# Designing a minibinder against a Chlamydiota nicotinamidase

The target is a nicotinamidase from Chlamydiota, or possibly one domain of it. Enzymes of this family convert nicotinamide to nicotinic acid.

Target sequence: MKVLIVVDMQNDFMPGGALGVAGADALVPIINELMKNFSIVVAVKDWHPKGHASFAIWPPHCVQETKGAEFVPGLNVDRFEKVFHKGTDLEIDSYSAFFDNAKARKTGLEEYLKSHQIDAITLVGMATDYCILYSAQDAVKLGFDVTVISDACRAINREPDDEKKAFDSMKSIGAKVI

Its binding site combines a largely nonpolar patch (A53, A56, I57, W58), loops bearing D89, E91, I92, Y95, N101 and A102, and a mixed aromatic and charged region (D129, Y130, Y134, R158, E159, D162). The 69-residue binder meets it mainly through helix 2, with help from helix 1 and the connecting loop.

Starting binder: GYKKYAAKLLAYVKKYPTKAMIEAYNASYTPVILAARKVKRGEITEEEGEKIYEKLFEEFEKKAEEILQ

Predicted starting complex, target first:
Amino acid sequence: MKVLIVVDMQNDFMPGGALGVAGADALVPIINELMKNFSIVVAVKDWHPKGHASFAIWPPHCVQETKGAEFVPGLNVDRFEKVFHKGTDLEIDSYSAFFDNAKARKTGLEEYLKSHQIDAITLVGMATDYCILYSAQDAVKLGFDVTVISDACRAINREPDDEKKAFDSMKSIGAKVI
Amino acid sequence: GYKKYAAKLLAYVKKYPTKAMIEAYNASYTPVILAARKVKRGEITEEEGEKIYEKLFEEFEKKAEEILQ
């Protein structure tokens, strides 16, 4: 059984959002179409308390219960069997869909996947060079068969080659980048 | 306390906000916070906490210098 994991498809990562990425809105129709190929689709959201420690280095974004934290309009959210929240500790961020950056708090995603006897996952969404990369790393370490659909991810690209480096890193650890 | 070390870490990433520097920052900042919580809970002393923050900053500084070359 395979699962599609939709990461951080939220307003604040779209053009015009607080941490907006050019071309990220183009992901909506791409991801909606991909959902048709999966029996299980789940989502992960950045879900920060107000005043979160990450706002020292990122613009305030995906603040709990704000419009910026909502899923992008047009995304087929009715397909999500479960939504997992990350980055909820006031002082500790969570780039990975599985664990916070300290590897101390879990999102519950691993437990969900194992309870459904899922051993193969596919990652799409935001952002290639952060949450997608770190989610792929954790998933491989946890023993999952990991696929990342490159055309269904967008990178923040603080530097021009960050996206390429992220995909290369994912391949090097054993994830399939297609 | 830990806030001095957190501020030192942050200063690097504010000046050089690259993915590599952010990654190095997070690798050091998070353990500083965990150690600070142990001090607050009484699991380690303030002196033990200070030694941990100092070591973490030294490790960060070495990595930051490698990134900046």

All structures and binding effects here come from computer prediction, not from laboratory measurement. Every mutation is made in the binder, and each design is compared with the parent sequence, meaning the best one so far.

## Design 1: I22A+N26F

In helix 2, I22 rests against target W58 and R158, while N26 hydrogen-bonds to target Y95. Is I22A+N26F bad news for binding?

Prediction: Yes, it is bad news, and the parent sequence stays. A22 touches target I57 instead, and F26 lies against A53 and I57. Binder T18 and K19 also lose some contacts, although K19 gains a salt bridge to target D162. The new packing probably fails to replace the lost bulk and hydrogen bond, but neither mutation can be blamed alone.

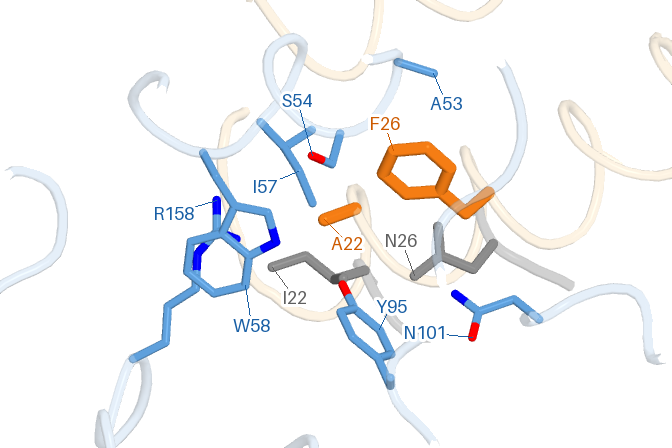
I22A+N26F near target I57, W58, Y95 and R158, with old side chains gray, new ones orange and target residues blue. Here and below, any dashes link polar atoms that lie close in one sampled model; the text goes by what most predictions agree on, which may be fewer bonds.

## Design 2: K14N

K14, in helix 1, only grazes target A56. Does K14N help, hurt or make no difference?

Prediction: It makes little difference, so K14 is kept. Asparagine grazes A56 just as lysine does, suggesting that neither length nor charge matters much at this edge of the interface.

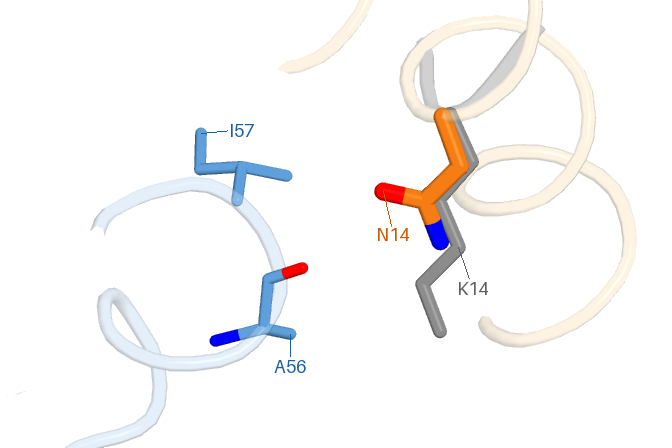
K14N beside target A56 and I57.

## Design 3: L10W+E23S

L10 in helix 1 leans on target A56, and E23 in helix 2 hydrogen-bonds to target Y134. Does L10W+E23S raise, lower or preserve binding?

Prediction: It lowers binding, and the pair is dropped. W10 still meets A56 and S23 still bonds to Y134, so the contacts do not explain the loss. Tryptophan may be too bulky, or serine may support the helix less well than glutamate.

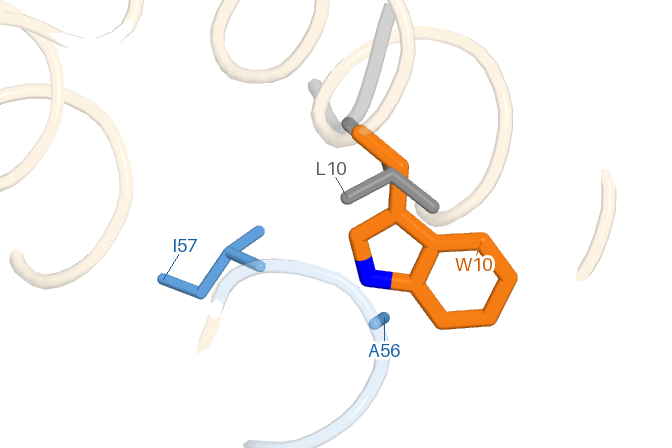
L10W beside target A56 and I57.

## Design 4: R37A

R37, in helix 2, forms salt bridges with target D89 and E91. Is the R37A variant a weaker or stronger partner?

Prediction: Much weaker, it appears, so R37 stays. Alanine makes no lasting contact with the target. Arginine's long, positively charged side chain suits these acidic loop residues, and the charge pairing is probably a major anchor.

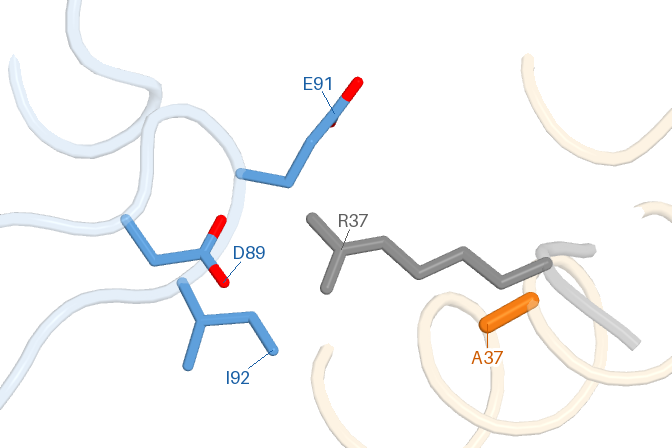
R37A facing target D89, E91 and I92.

## Design 5: L34F

L34, in helix 2, sits against target A102. True or false: the L34F variant binds less tightly than the parent sequence.

Prediction: True, it binds far less tightly, and leucine is retained. Phenylalanine reaches target I92 and A104 as well as A102, so a wider contact need not be a better one. The rigid ring may fit poorly against these loops, although the contacts alone do not show why.

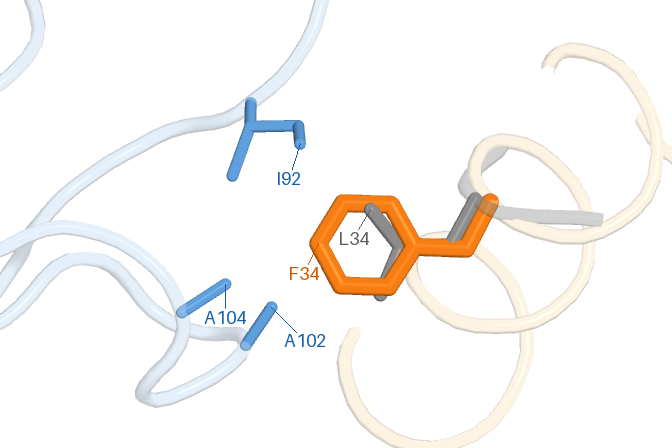
L34F among target I92, A102 and A104.

## Design 6: L34M+R37L

Binder L34 touches target A102, and R37 pairs with target D89 and E91. What is the verdict on L34M+R37L?

Prediction: Strongly detrimental; neither mutation is kept. M34 still touches A102, but L37 has no stable partner. Target E91 gains a hydrogen bond from binder Y29 and loses contact with binder I33. Given design 4, the missing salt bridges could account for the whole drop, leaving methionine's own effect unknown.

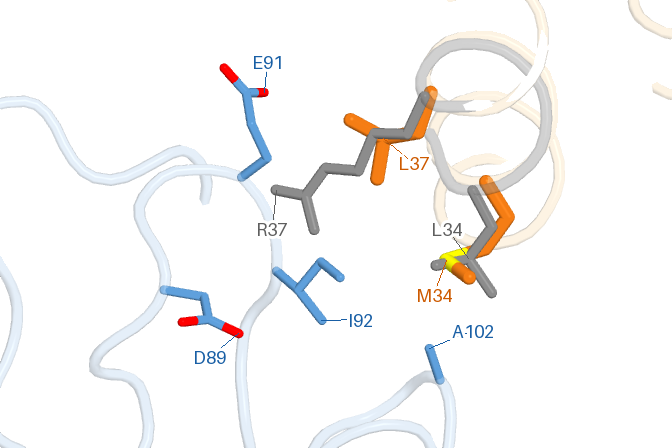
L34M+R37L opposite target D89, E91, I92 and A102.

## Design 7: P17Q

P17, in the connecting loop, hydrogen-bonds through its backbone to target R158. Does P17Q spell trouble for binding?

Prediction: No, it is neither good nor bad, and proline remains. Q17 also hydrogen-bonds to R158, while binder Y29 loses contact with target A53. Keeping a link to R158 may be why a flexible, polar residue is tolerated.

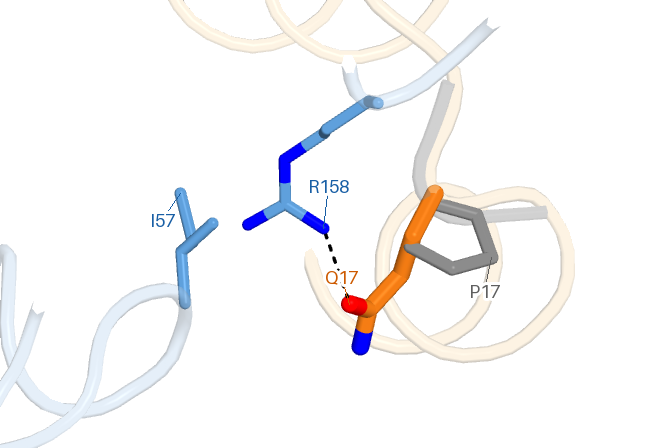
P17Q near target I57 and R158.

## Design 8: K19H

K19, early in helix 2, lies against target D129, Y130 and D162 and hydrogen-bonds to Y134. Would you rate K19H as helpful, harmful or neutral?

Prediction: Helpful, and this design becomes the parent sequence. H19 stays against D129 and Y130 and adds a hydrogen bond to the D129 backbone, although the D162 and Y134 contacts are absent from this model. A compact ring that can both pack and hydrogen-bond plausibly fits better than flexible lysine, even with acidic residues nearby.

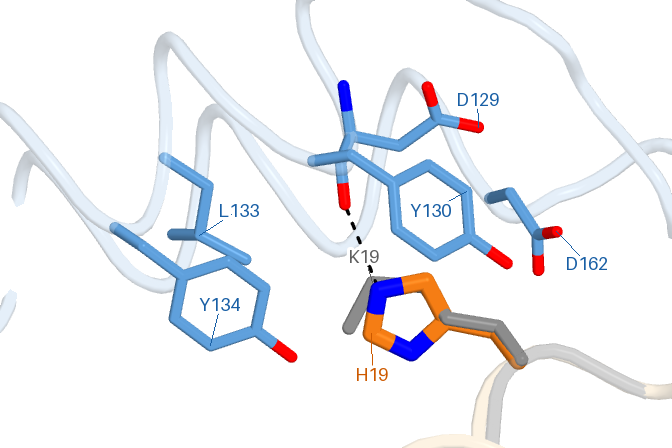
K19H among target D129, Y130, Y134 and D162.

## Design 9: Y29H+T30V

In helix 2 of the current parent sequence, Y29 touches target A53 and hydrogen-bonds to the E91 backbone. T30 rests on target N101 and A102. Is binding raised, lowered or preserved by Y29H+T30V?

Prediction: It is roughly preserved, and the pair is not adopted. H29 only brushes E91, while V30 keeps threonine's contacts, as suits its similar shape. Both mutations may be harmless, or a gain from one may mask a loss from the other.

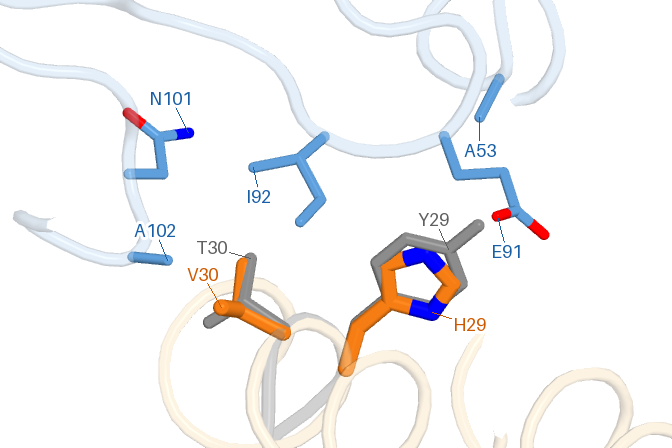
Y29H+T30V near target A53, E91, N101 and A102.

## Design 10: L10A+T30V

Binder L10 contacts target A56, and T30 contacts target N101 and A102. Does L10A+T30V make a weaker or stronger partner?

Prediction: Stronger, it appears, and both mutations join H19 in the new parent sequence. A10 merely skims target A56 and I57, and V30 keeps the same neighbors. Elsewhere, binder Y2 gains a hydrogen bond to target E91, P17 settles against R158, and I22 reaches Y95.

A smaller residue at position 10 may let the binder seat better, while valine offers a methyl group in place of threonine's hydroxyl. Neither mutation is tested alone, so the credit cannot be divided.

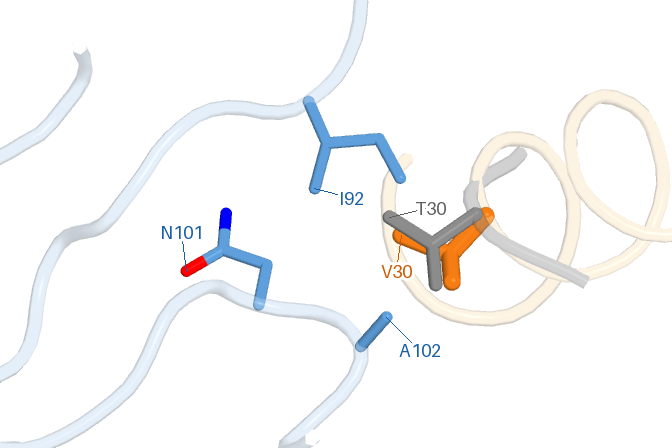
T30V beside target I92, N101 and A102.

## Design 11: P17Y

Loop residue P17 now rests against target R158. True or false: P17Y loosens binding relative to the parent sequence.

Prediction: True, binding is looser, so proline stays. Y17 touches target I57 and R158 and hydrogen-bonds to the I57 backbone, but binder I22 loses its contacts with Y95 and R158. Since glutamine is tolerated in design 7, the likelier problem is a bulky ring displacing neighboring contacts, rather than the loss of proline itself.

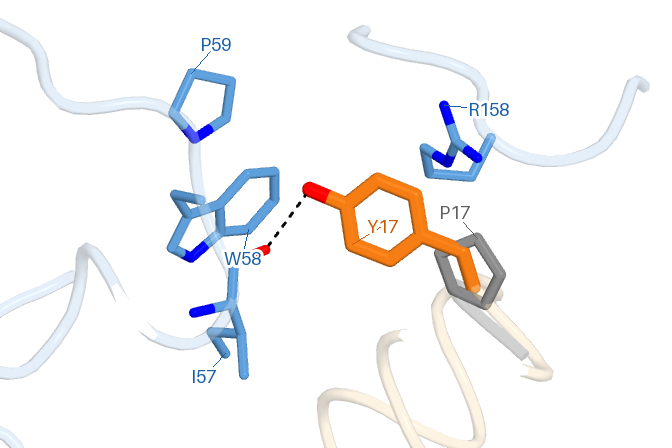
P17Y near target I57, W58 and R158.

## Design 12: T18W

T18, also in the loop, lies against target E159. How would you judge T18W?

Prediction: Neutral, and threonine is kept. Tryptophan touches E159 and finds no new partner. The position probably has room for a large side chain but no pocket to reward one.

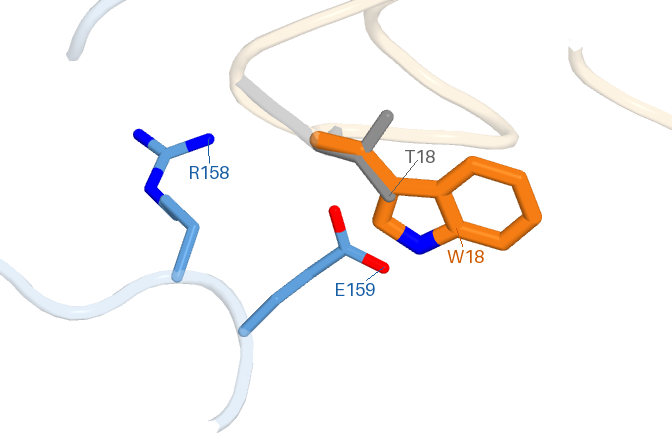
T18W beside target R158 and E159.

## Design 13: Y25L

Y25, in helix 2, lies against target I57. Is Y25L bad news for the binder's hold on the target?

Prediction: Yes, very bad news, and tyrosine stays. L25 still touches I57, and binder I22 now does too. However, binder P17 loses contact with target R158, and N26 loses its hydrogen bond to target Y95. The broad aromatic ring may set the helix's position against I57 in a way that leucine cannot.

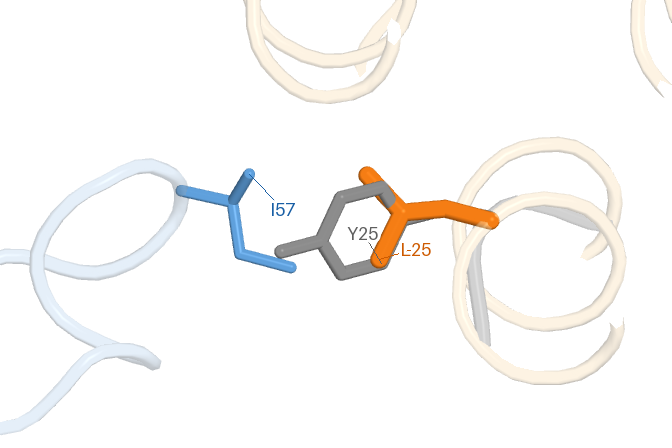
Y25L against target I57.

## Design 14: A10I+I33N

A10 in helix 1 lightly touches target A56 and I57, while I33 in helix 2 nestles against target E91 and I92. Does A10I+I33N help, hurt or leave binding alone?

Prediction: It hurts, and the parent sequence stands. I10 makes fuller contact with A56 and I57, and N33 hydrogen-bonds to E91 while still touching I92. Yet the contacts that binder Y2, P17 and I22 gain in design 10 disappear. This fits the idea that bulk at position 10 shifts the binder, but placing polar asparagine against nonpolar I92 could also be responsible.

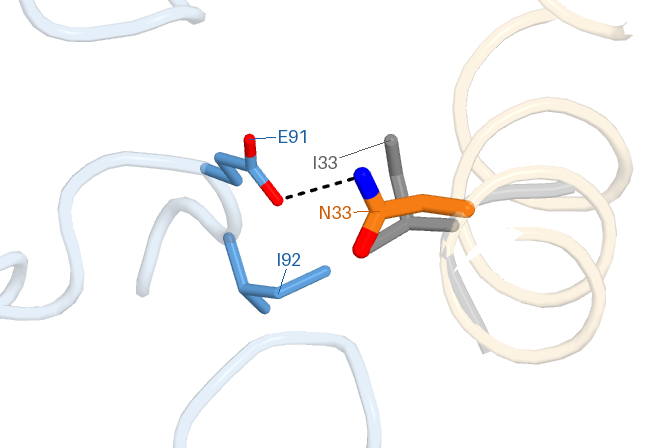
I33N beside target E91 and I92.

## Design 15: R37H

Binder R37 forms salt bridges with target D89 and E91 and now also lies along I92. Will R37H raise, lower or preserve binding?

Prediction: It lowers binding, so arginine is retained. H37 keeps only a hydrogen bond to E91, and binder I22 loses contact with target Y95. Shorter and mostly uncharged, histidine seems only a partial substitute, which may explain why the loss is milder than with alanine.

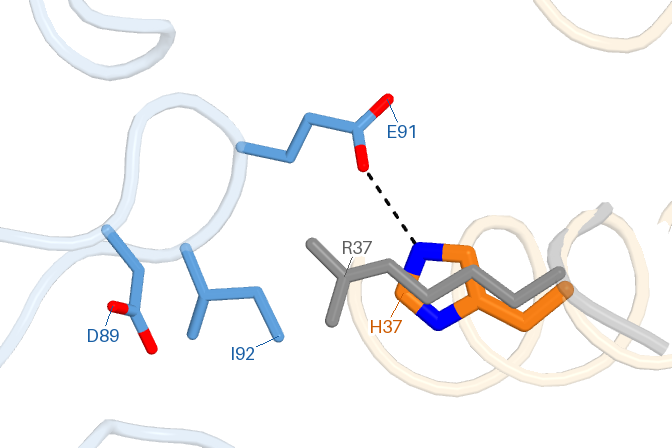
R37H facing target D89, E91 and I92.

## The best design

Design 10 is the best overall, carrying L10A+K19H+T30V. It is predicted to bind far better than the starting binder, and its interface is modelled with confidence.

Final binder: GYKKYAAKLAAYVKKYPTHAMIEAYNASYVPVILAARKVKRGEITEEEGEKIYEKLFEEFEKKAEEILQ

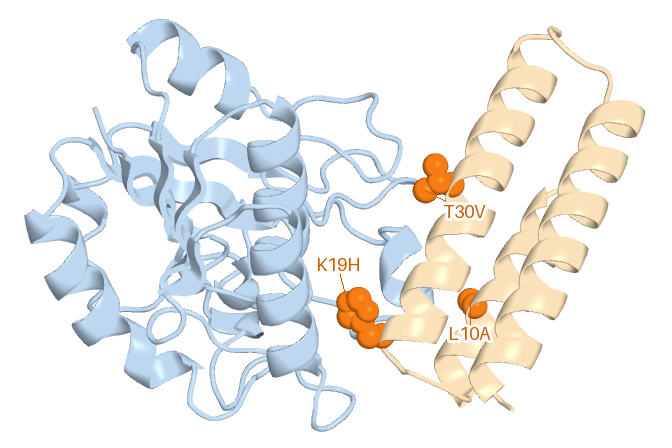
The whole final complex, with the target pale blue, the binder pale orange and side chains that differ from the start shown as orange spheres.

## What this target wants from a binder

The predictions favor an interface carried by helix 2. Binder position 37 calls for arginine, long and positive, facing target D89 and E91. Position 25 prefers tyrosine to leucine against target I57, and position 34 prefers leucine to phenylalanine against A102. At position 19, histidine beats lysine beside target D129 and Y130, and in the final model it also hydrogen-bonds to Y134.

Other preferences rest on paired mutations and are less certain. The predictions favor small A10 together with V30, nonpolar I22 and I33, and the hydrogen-bonding residues E23 and N26, which meet target Y134 and Y95. Binder positions 14 and 18 tolerate the substitutions tried, and position 17 accepts glutamine.

The predictions argue against removing the charge at position 37, replacing the ring at 25 with leucine, or adding aromatic bulk at 17 or 34. An extra local contact is a poor guide here, since several designs gain one and are still predicted to bind less well.